The starting design was a 126-residue nanobody that sat across a helix of the ribosome assembly RNA-binding protein YhbY from Eubacteriales, reaching a strand and a loop beside it.

Target: MITTKQRAYLRGLGNALDPVAQIGKEGLTENALTGINLLLEARELVKIKVLKNCDEDTKTLANEIAARLGADIVQVIGYICILYKKSTRKDFKHIQLP

Starting nanobody: QVQLVESGGGSVQAGGSLRLSCAASGNISSDDVMGWFRQAPGKEREGVAALYVRNNLKYYADSVKGRFTVSLDNAKNTVYLQMNSLKPEDTALYYCAAWSIDRVTVRFPKFSPDYWGQGTQVTVSA

Computed backbone of the complex, before any changes:
Amino acid sequence: MITTKQRAYLRGLGNALDPVAQIGKEGLTENALTGINLLLEARELVKIKVLKNCDEDTKTLANEIAARLGADIVQVIGYICILYKKSTRKDFKHIQLP
Amino acid sequence: QVQLVESGGGSVQAGGSLRLSCAASGNISSDDVMGWFRQAPGKEREGVAALYVRNNLKYYADSVKGRFTVSLDNAKNTVYLQMNSLKPEDTALYYCAAWSIDRVTVRFPKFSPDYWGQGTQVTVSA
């Protein structure tokens, strides 16, 4: 679990990101969850957009994704959530946390 | 460069099973995703299944979930597609493909994989 200082650092990095995943009408399907897991492995820090046609609350979805993937919630604002998970990739240039 | 060679295609009656193999002739990176696409006559090529080499994380198209299984034998540099409960709708030319995890999106990427096999035909008769 990341610290408050680490979360603030990651939030600063995350503000500049474009969303790379969307969750829509069908909600958090297994395919969506697996796709987000692969994105976290590739990038460590991902921004997800929850579309208005999704019936689930964005904060609730973020908590579910984080719990199921072992990821940390960096930020939830409106329909946007940012998640972090340290990649297992060998020789990967990890995000350096304070 | 990686070359991919598919085998194991053939004809089978509905309800039957086939196992496709994809042998890679180069070094597969732990950061690679390997998978299977298919193209039926008159249809667009579609993703079927994929596997992330490093941690064996698997992805399946909804149309095959529960029936198909993708797997990797690292010692043989070979990816398999076990196809069970086959339906006539599964009839297609099946391609093995490989690409870097950096190109992954929530859906199968619209970009072409970095490497493609020549394809192996699967025909499922009613």

All structures were computed and each edit's effect was inferred from the predicted interface, with nothing measured. Numbering is sequential along each chain, and residues are the binder's unless marked as the target's.

In CDR2, Tyr52, Leu57 and Tyr59 lined the target helix from Asn31 to Glu41. Asp31, Arg54, Ile101 and Asp102 surrounded the target loop at Arg89, while Val106 in CDR3 touched the target strand at Ala21. Each mutant was made from the template, the best design so far, and only improvements were carried forward.

The first mutant, p.Tyr52Lys + p.Arg54Tyr + p.Ile101Arg, changed residues that together covered target Leu38, Glu41, Ala42 and Thr88 to Lys90. Its predicted binding was judged far worse than the template's. No reliable pose emerged, though an arginine at 101 may have repelled target Arg89.

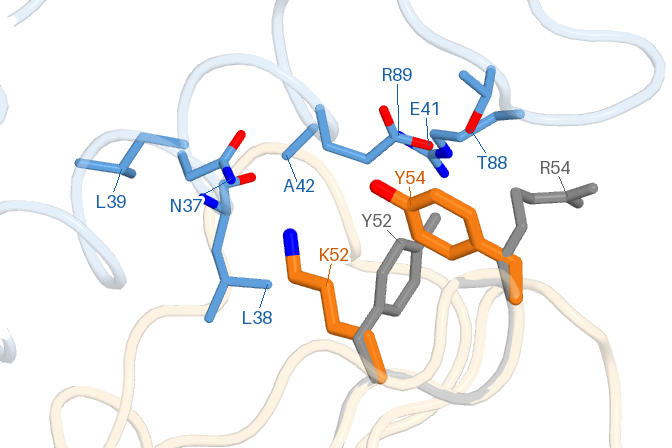
Edits p.Tyr52Lys + p.Arg54Tyr overlaid on the template's pose near target Leu38, Glu41 and Arg89, with old side chains gray, new ones orange and target residues blue. Dashes in these pictures mark polar contacts in a single prediction; the discussion ignores those that don't recur across predictions.

The edits p.Tyr52Ala + p.Leu57Ala + p.Tyr59Val shortened the three side chains lining the target helix. Per the model, they probably impaired recognition severely. The binder could not be placed with confidence, plausibly because so much packing surface was gone.

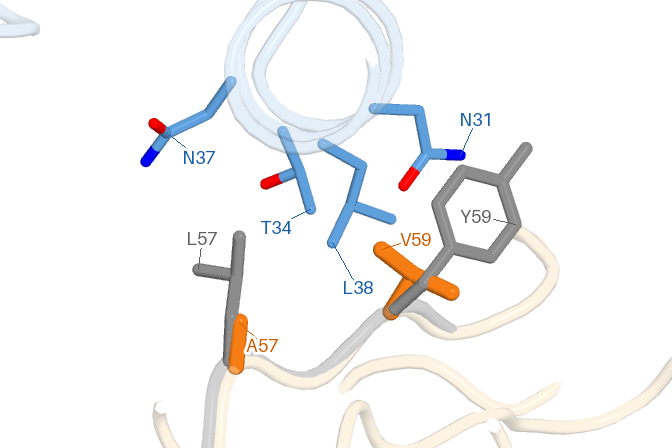
Edits p.Leu57Ala + p.Tyr59Val overlaid on the template's pose near target Asn31, Thr34 and Leu38.

In p.Asp31Tyr + p.Arg54Tyr + p.Val106Lys, the old residues had respectively formed a salt bridge with target Arg89, lain along its loop and touched target Ala21. The mutant was expected to bind far less well than the template. Its pose was uncertain; lost charge pairing or a partly buried lysine could have contributed.

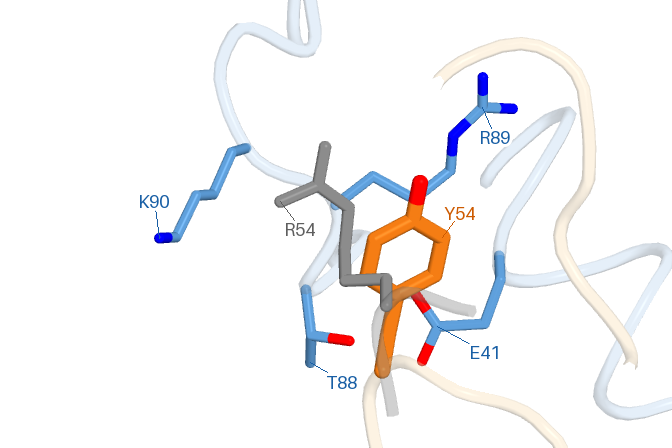
Edit p.Arg54Tyr beside target Thr88, Arg89 and Lys90.

The edit p.Ser112Pro altered a CDR3 residue with no steady target contact. The computed verdict for binding was severe impairment. No dependable pose resulted, and the contacts did not explain why.

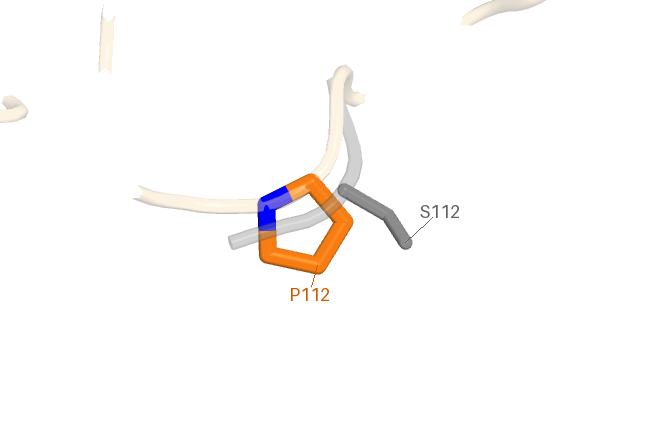
Edit p.Ser112Pro overlaid on the template's pose, with no target residue nearby.

With p.Arg54Trp + p.Lys58Asn, an arginine lying on the target loop and a lysine grazing target Thr34 were replaced. The model indicated greatly impaired binding. The placement was unresolved, but a rigid indole may fit that polar loop less well than flexible arginine.

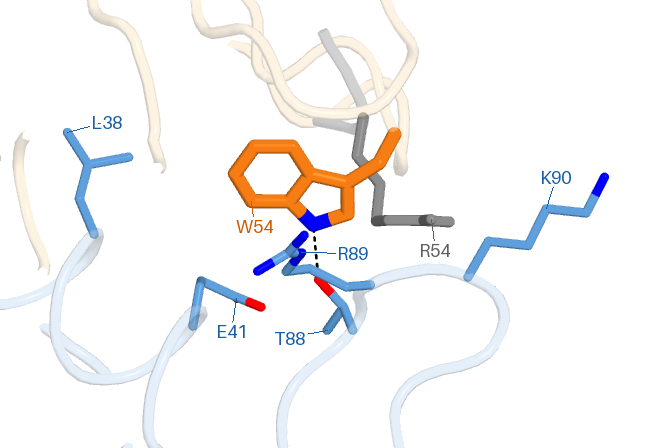
Edit p.Arg54Trp beside target Glu41, Thr88 and Arg89.

The pair p.Arg54Lys + p.Tyr59Leu changed the same arginine and the tyrosine resting on target Asn31 and Thr34. Predicted binding was judged far worse. No clear pose formed, so keeping the charge at 54 was not enough in this pairing.

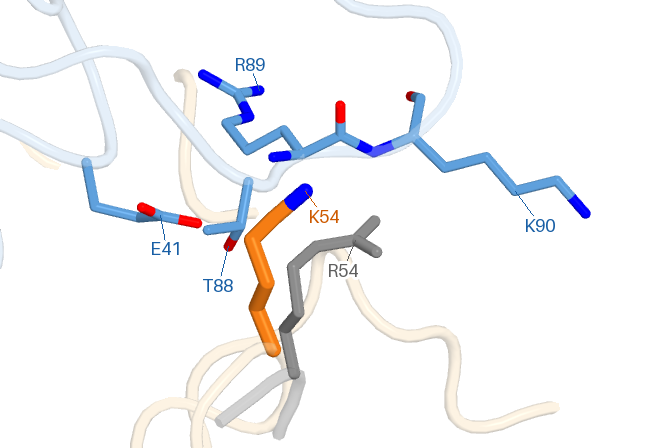
Edit p.Arg54Lys overlaid on the template's pose near target Thr88, Arg89 and Lys90.

The edits p.Lys58Arg + p.Tyr59Arg replaced two neighbours of target Thr34. According to the model, recognition probably suffered greatly. The pose was unreliable; a long cation at 59 may suit this neutral, polar patch poorly.

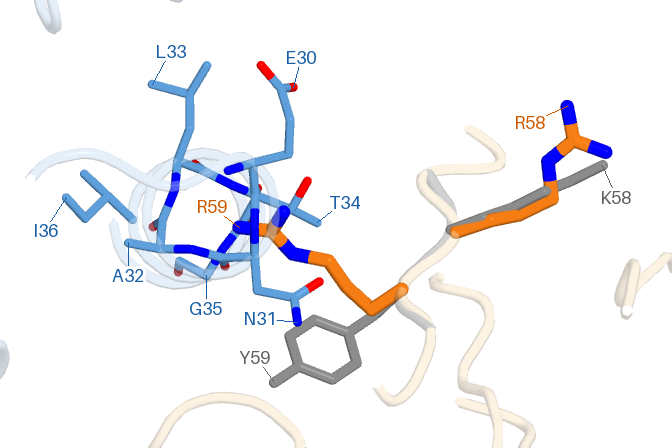
Edits p.Lys58Arg + p.Tyr59Arg overlaid on the template's pose near target Asn31 and Thr34.

Of the residues changed in p.Val53Ile + p.Val106Phe + p.Phe108Ile, only Val106 had steadily touched the target, at Ala21. The mutant was expected to surpass the template in binding, and replaced it. Phe106 reached target Ala21, Gln22, Ala32, Gly35, Ile36 and Leu39. Neither isoleucine made steady contact, and Tyr52 lost its hydrogen bond to target Glu41. The new ring probably filled a largely nonpolar hollow between strand and helix, where glycine leaves room, although its effect was not isolated.

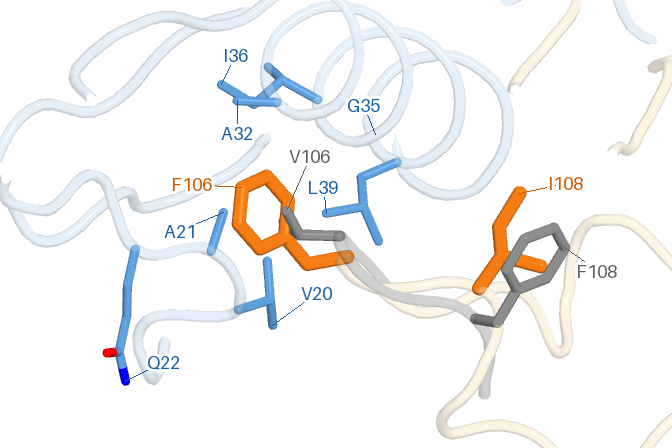
Edits p.Val106Phe + p.Phe108Ile with target Ala21, Gly35, Ile36 and Leu39.

In p.Tyr52Phe + p.Leu57Thr, the tyrosine had touched target Leu38 and Glu41, and the leucine target Asn37 and Leu38. The predicted verdict was a large loss of binding. No trustworthy pose remained, perhaps because a hydroxyl near the glutamate and nonpolar cover for the helix were removed together.

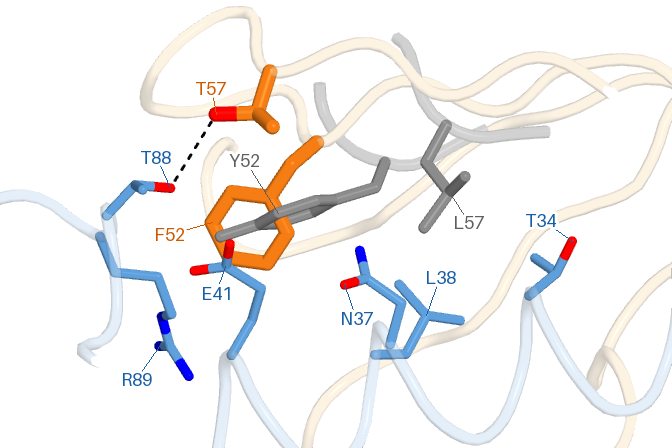
Edits p.Tyr52Phe + p.Leu57Thr beside target Asn37, Leu38 and Glu41.

The edit p.Arg107Asn changed a CDR3 residue lacking steady target contact. The model indicated improved binding, and this mutant became the template. Asn107 made no steady contact either, but Tyr52 regained its hydrogen bond to target Glu41, suggesting an indirect effect.

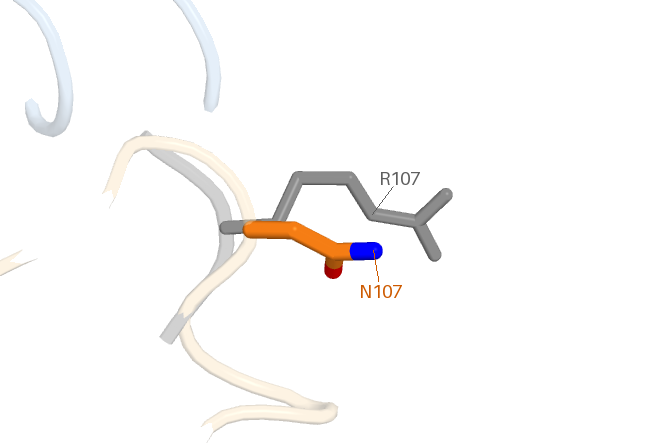
Edit p.Arg107Asn, with no target residue nearby.

The pair p.Pro109Leu + p.Ser112Pro moved a proline between two CDR3 positions, neither in steady contact with the target. Predicted binding was judged better, and both edits were kept. Neither gained contacts, but Ile108 now met target Leu38, while Leu57 left target Thr34 and Asp62 lost a hydrogen bond to target Asn31. Since Pro112 alone had fared badly, its effect apparently depended on the surrounding loop.

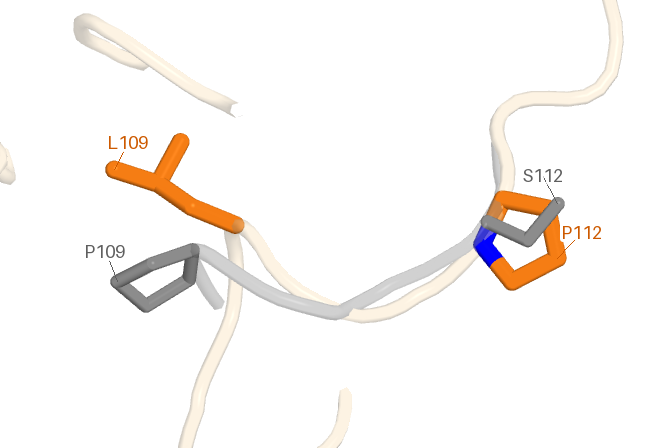
Edits p.Pro109Leu + p.Ser112Pro, with no target residue nearby.

The edits p.Tyr52Glu + p.Arg54Asn + p.Asn55Arg replaced residues that respectively touched target Leu38 and Glu41, lay on target Thr88 and Arg89, and grazed target Glu41. Per the model, recognition was probably much impaired. The pose was uncertain, though Glu52 would plausibly repel target Glu41.

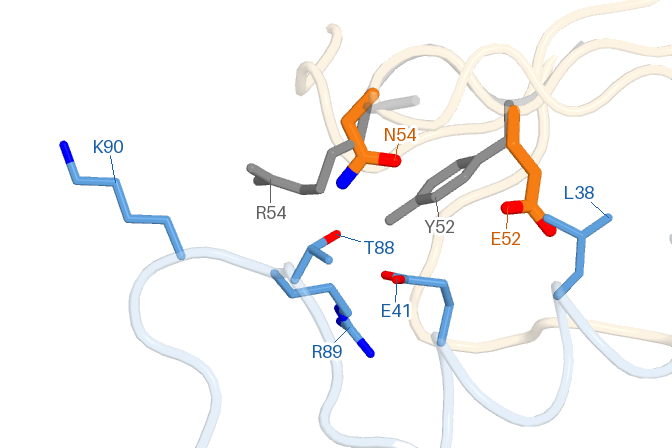
Edits p.Tyr52Glu + p.Arg54Asn overlaid on the template's pose near target Leu38, Glu41 and Arg89.

The edit p.Asp31Gln replaced the CDR1 salt-bridge partner of target Arg89. The mutant was expected to fall far short of the template in binding. It had no reliable pose, suggesting that a longer, neutral amide could not stand in for aspartate beside this basic loop.

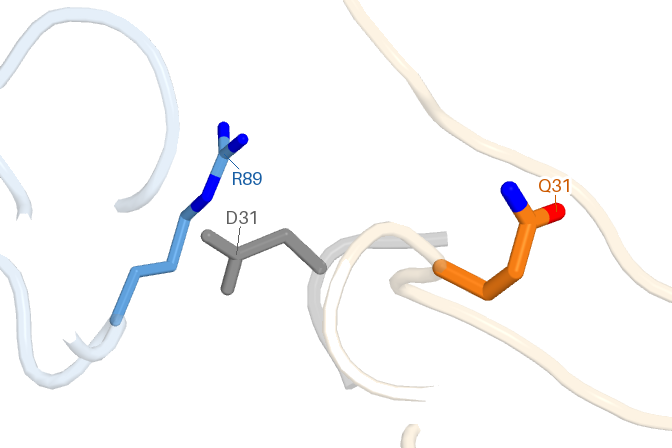
Edit p.Asp31Gln beside target Arg89.

With p.Tyr52Trp, the ring against target Leu38 and Glu41 grew larger. The computed verdict for binding was severe impairment. Trp52 kept both contacts, but Leu57 and Ile108 came off target Leu38, as though the indole had crowded them away.

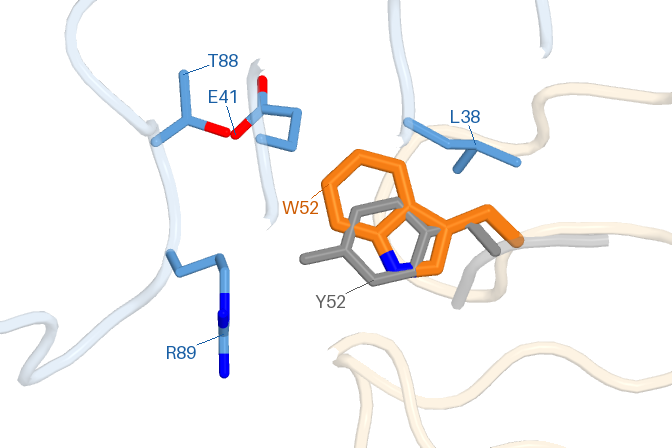
Edit p.Tyr52Trp beside target Leu38 and Glu41.

In p.Leu57Gln + p.Ile101Ser, the leucine had rested on target Asn37 and Leu38, and the isoleucine on target Glu41 and Arg89. The model indicated much weaker binding. No convincing pose appeared, possibly because polar side chains could not replace the nonpolar packing.

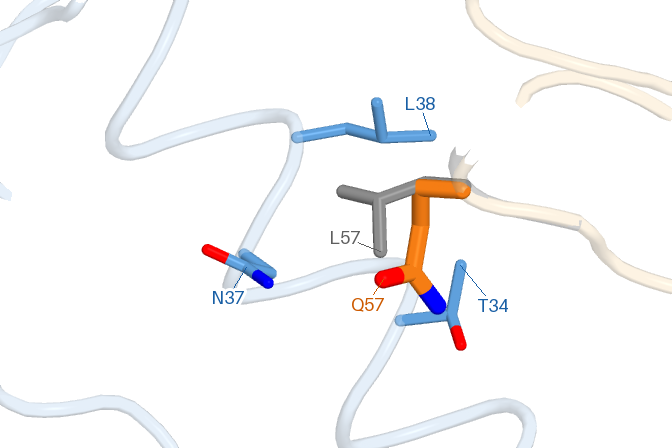
Edit p.Leu57Gln overlaid on the template's pose near target Thr34, Asn37 and Leu38.

The pair p.Tyr59Gln + p.Asp102Ser removed a ring from target Asn31 and Thr34 and a salt-bridge partner from target Arg89. Predicted binding was judged about equivalent, and the template stayed. Gln59 kept both contacts and hydrogen-bonded to the backbone of target Asn31, whereas Ser102 only brushed target Arg89. Asp31 traded its salt bridge for a hydrogen bond to the backbone of target Lys90, Ile101 gained target Leu38 and Ala42, and Ile108 left target Leu38. Gains and losses may have cancelled.

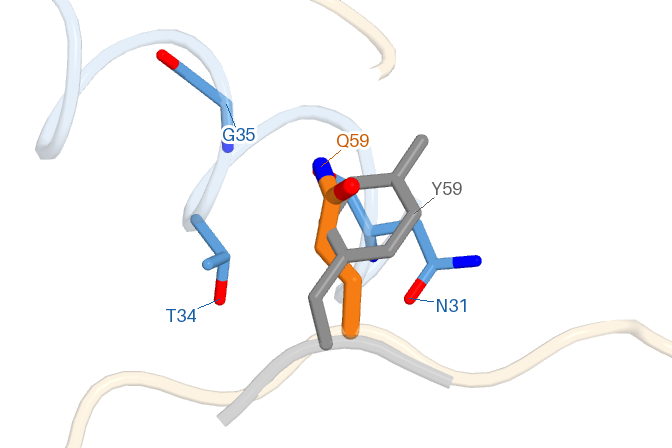
Edit p.Tyr59Gln beside target Asn31, Thr34 and Gly35.

The edits p.Asp32Tyr + p.Val33Ile changed CDR1 residues without steady target contacts. By the model's account they probably enhanced recognition, and both entered the template. Tyr32 made no steady contact, but Ile33 reached target Leu38, which Ile108 left. Ile101 exchanged target Glu41 for target Leu38 and Ala42, and Val104 gained target Leu39. Fuller nonpolar cover of the helix was a likely reason.

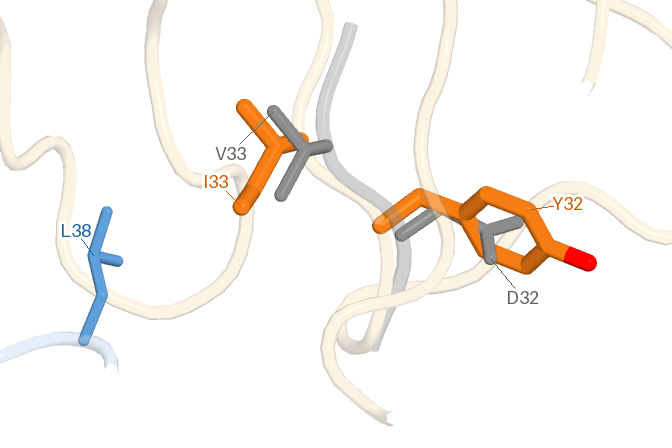
Edits p.Asp32Tyr + p.Val33Ile with target Leu38.

In p.Val104Leu + p.Phe106Ile, the valine had touched target Leu38 and Leu39, and the ring had occupied the hollow. The mutant was expected to bind far less well than the template. Leu104 kept its contacts and added a backbone hydrogen bond to target Arg43, but Ile106 missed target Gln22 and Leu39. Ile33 left target Leu38, Arg54 left target Thr88, and Tyr52 lost its hydrogen bond. An underfilled hollow may have unsettled the wider interface.

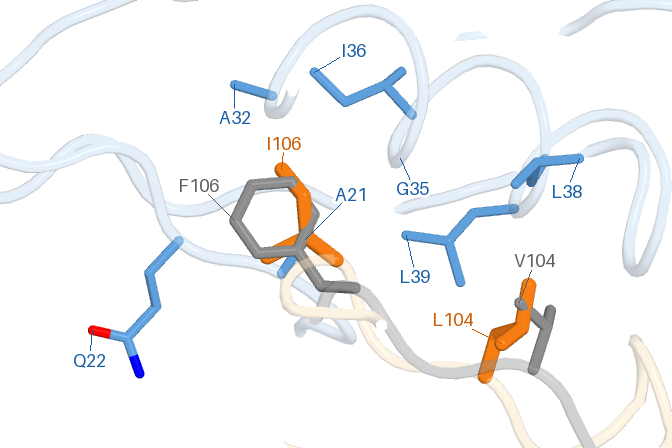
Edits p.Val104Leu + p.Phe106Ile with target Ala21, Gln22, Leu38 and Leu39.

The pair p.Tyr59Asp + p.Phe106Leu replaced the ring on target Asn31 and Thr34 and the ring in the hollow. The predicted verdict was greatly impaired binding. No firm pose emerged; leucine may have been too small for the hollow, or aspartate too short and charged for its patch.

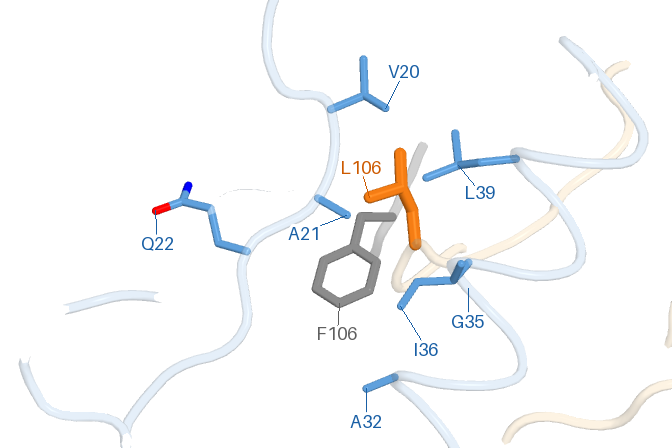
Edit p.Phe106Leu overlaid on the template's pose near target Ala21, Gly35, Ile36 and Leu39.

The best design carried p.Asp32Tyr + p.Val33Ile + p.Val53Ile + p.Val106Phe + p.Arg107Asn + p.Phe108Ile + p.Pro109Leu + p.Ser112Pro. It had a confidently modelled interface and was predicted to bind far better than the starting nanobody.

Final nanobody: QVQLVESGGGSVQAGGSLRLSCAASGNISSDYIMGWFRQAPGKEREGVAALYIRNNLKYYADSVKGRFTVSLDNAKNTVYLQMNSLKPEDTALYYCAAWSIDRVTFNILKFPPDYWGQGTQVTVSA

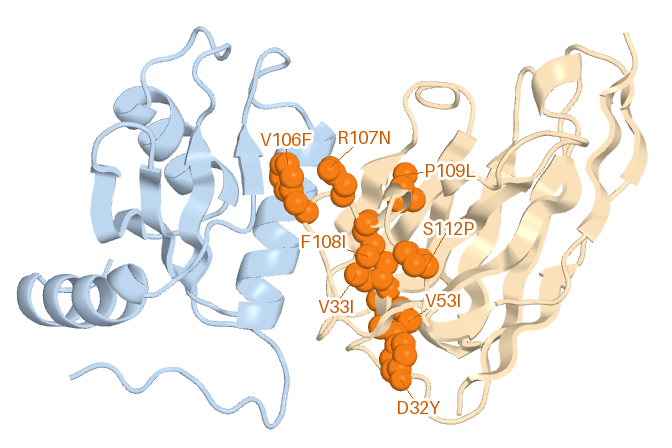
The final complex, with the target pale blue, the binder pale orange and side chains that differ from the start as orange spheres.

Overall, the predictions favored phenylalanine at 106 in the hollow over target Gly35, and aliphatic side chains at 33, 57, 101 and 104 around target Leu38. At the polar rim they favored tyrosine at 52 beside target Glu41, with aspartate at 31 and arginine at 54 against target Arg89, although Arg54 was never changed alone. Glutamine at 59 and serine at 102 were tolerated together, and CDR3 residues outside the interface mattered in ways the contacts did not explain. The predictions argued against tryptophan at 52 and glutamine at 31 and, from combined edits only, against smaller side chains at 106, small or polar ones at 57 and 101, and charges at 52 or 59.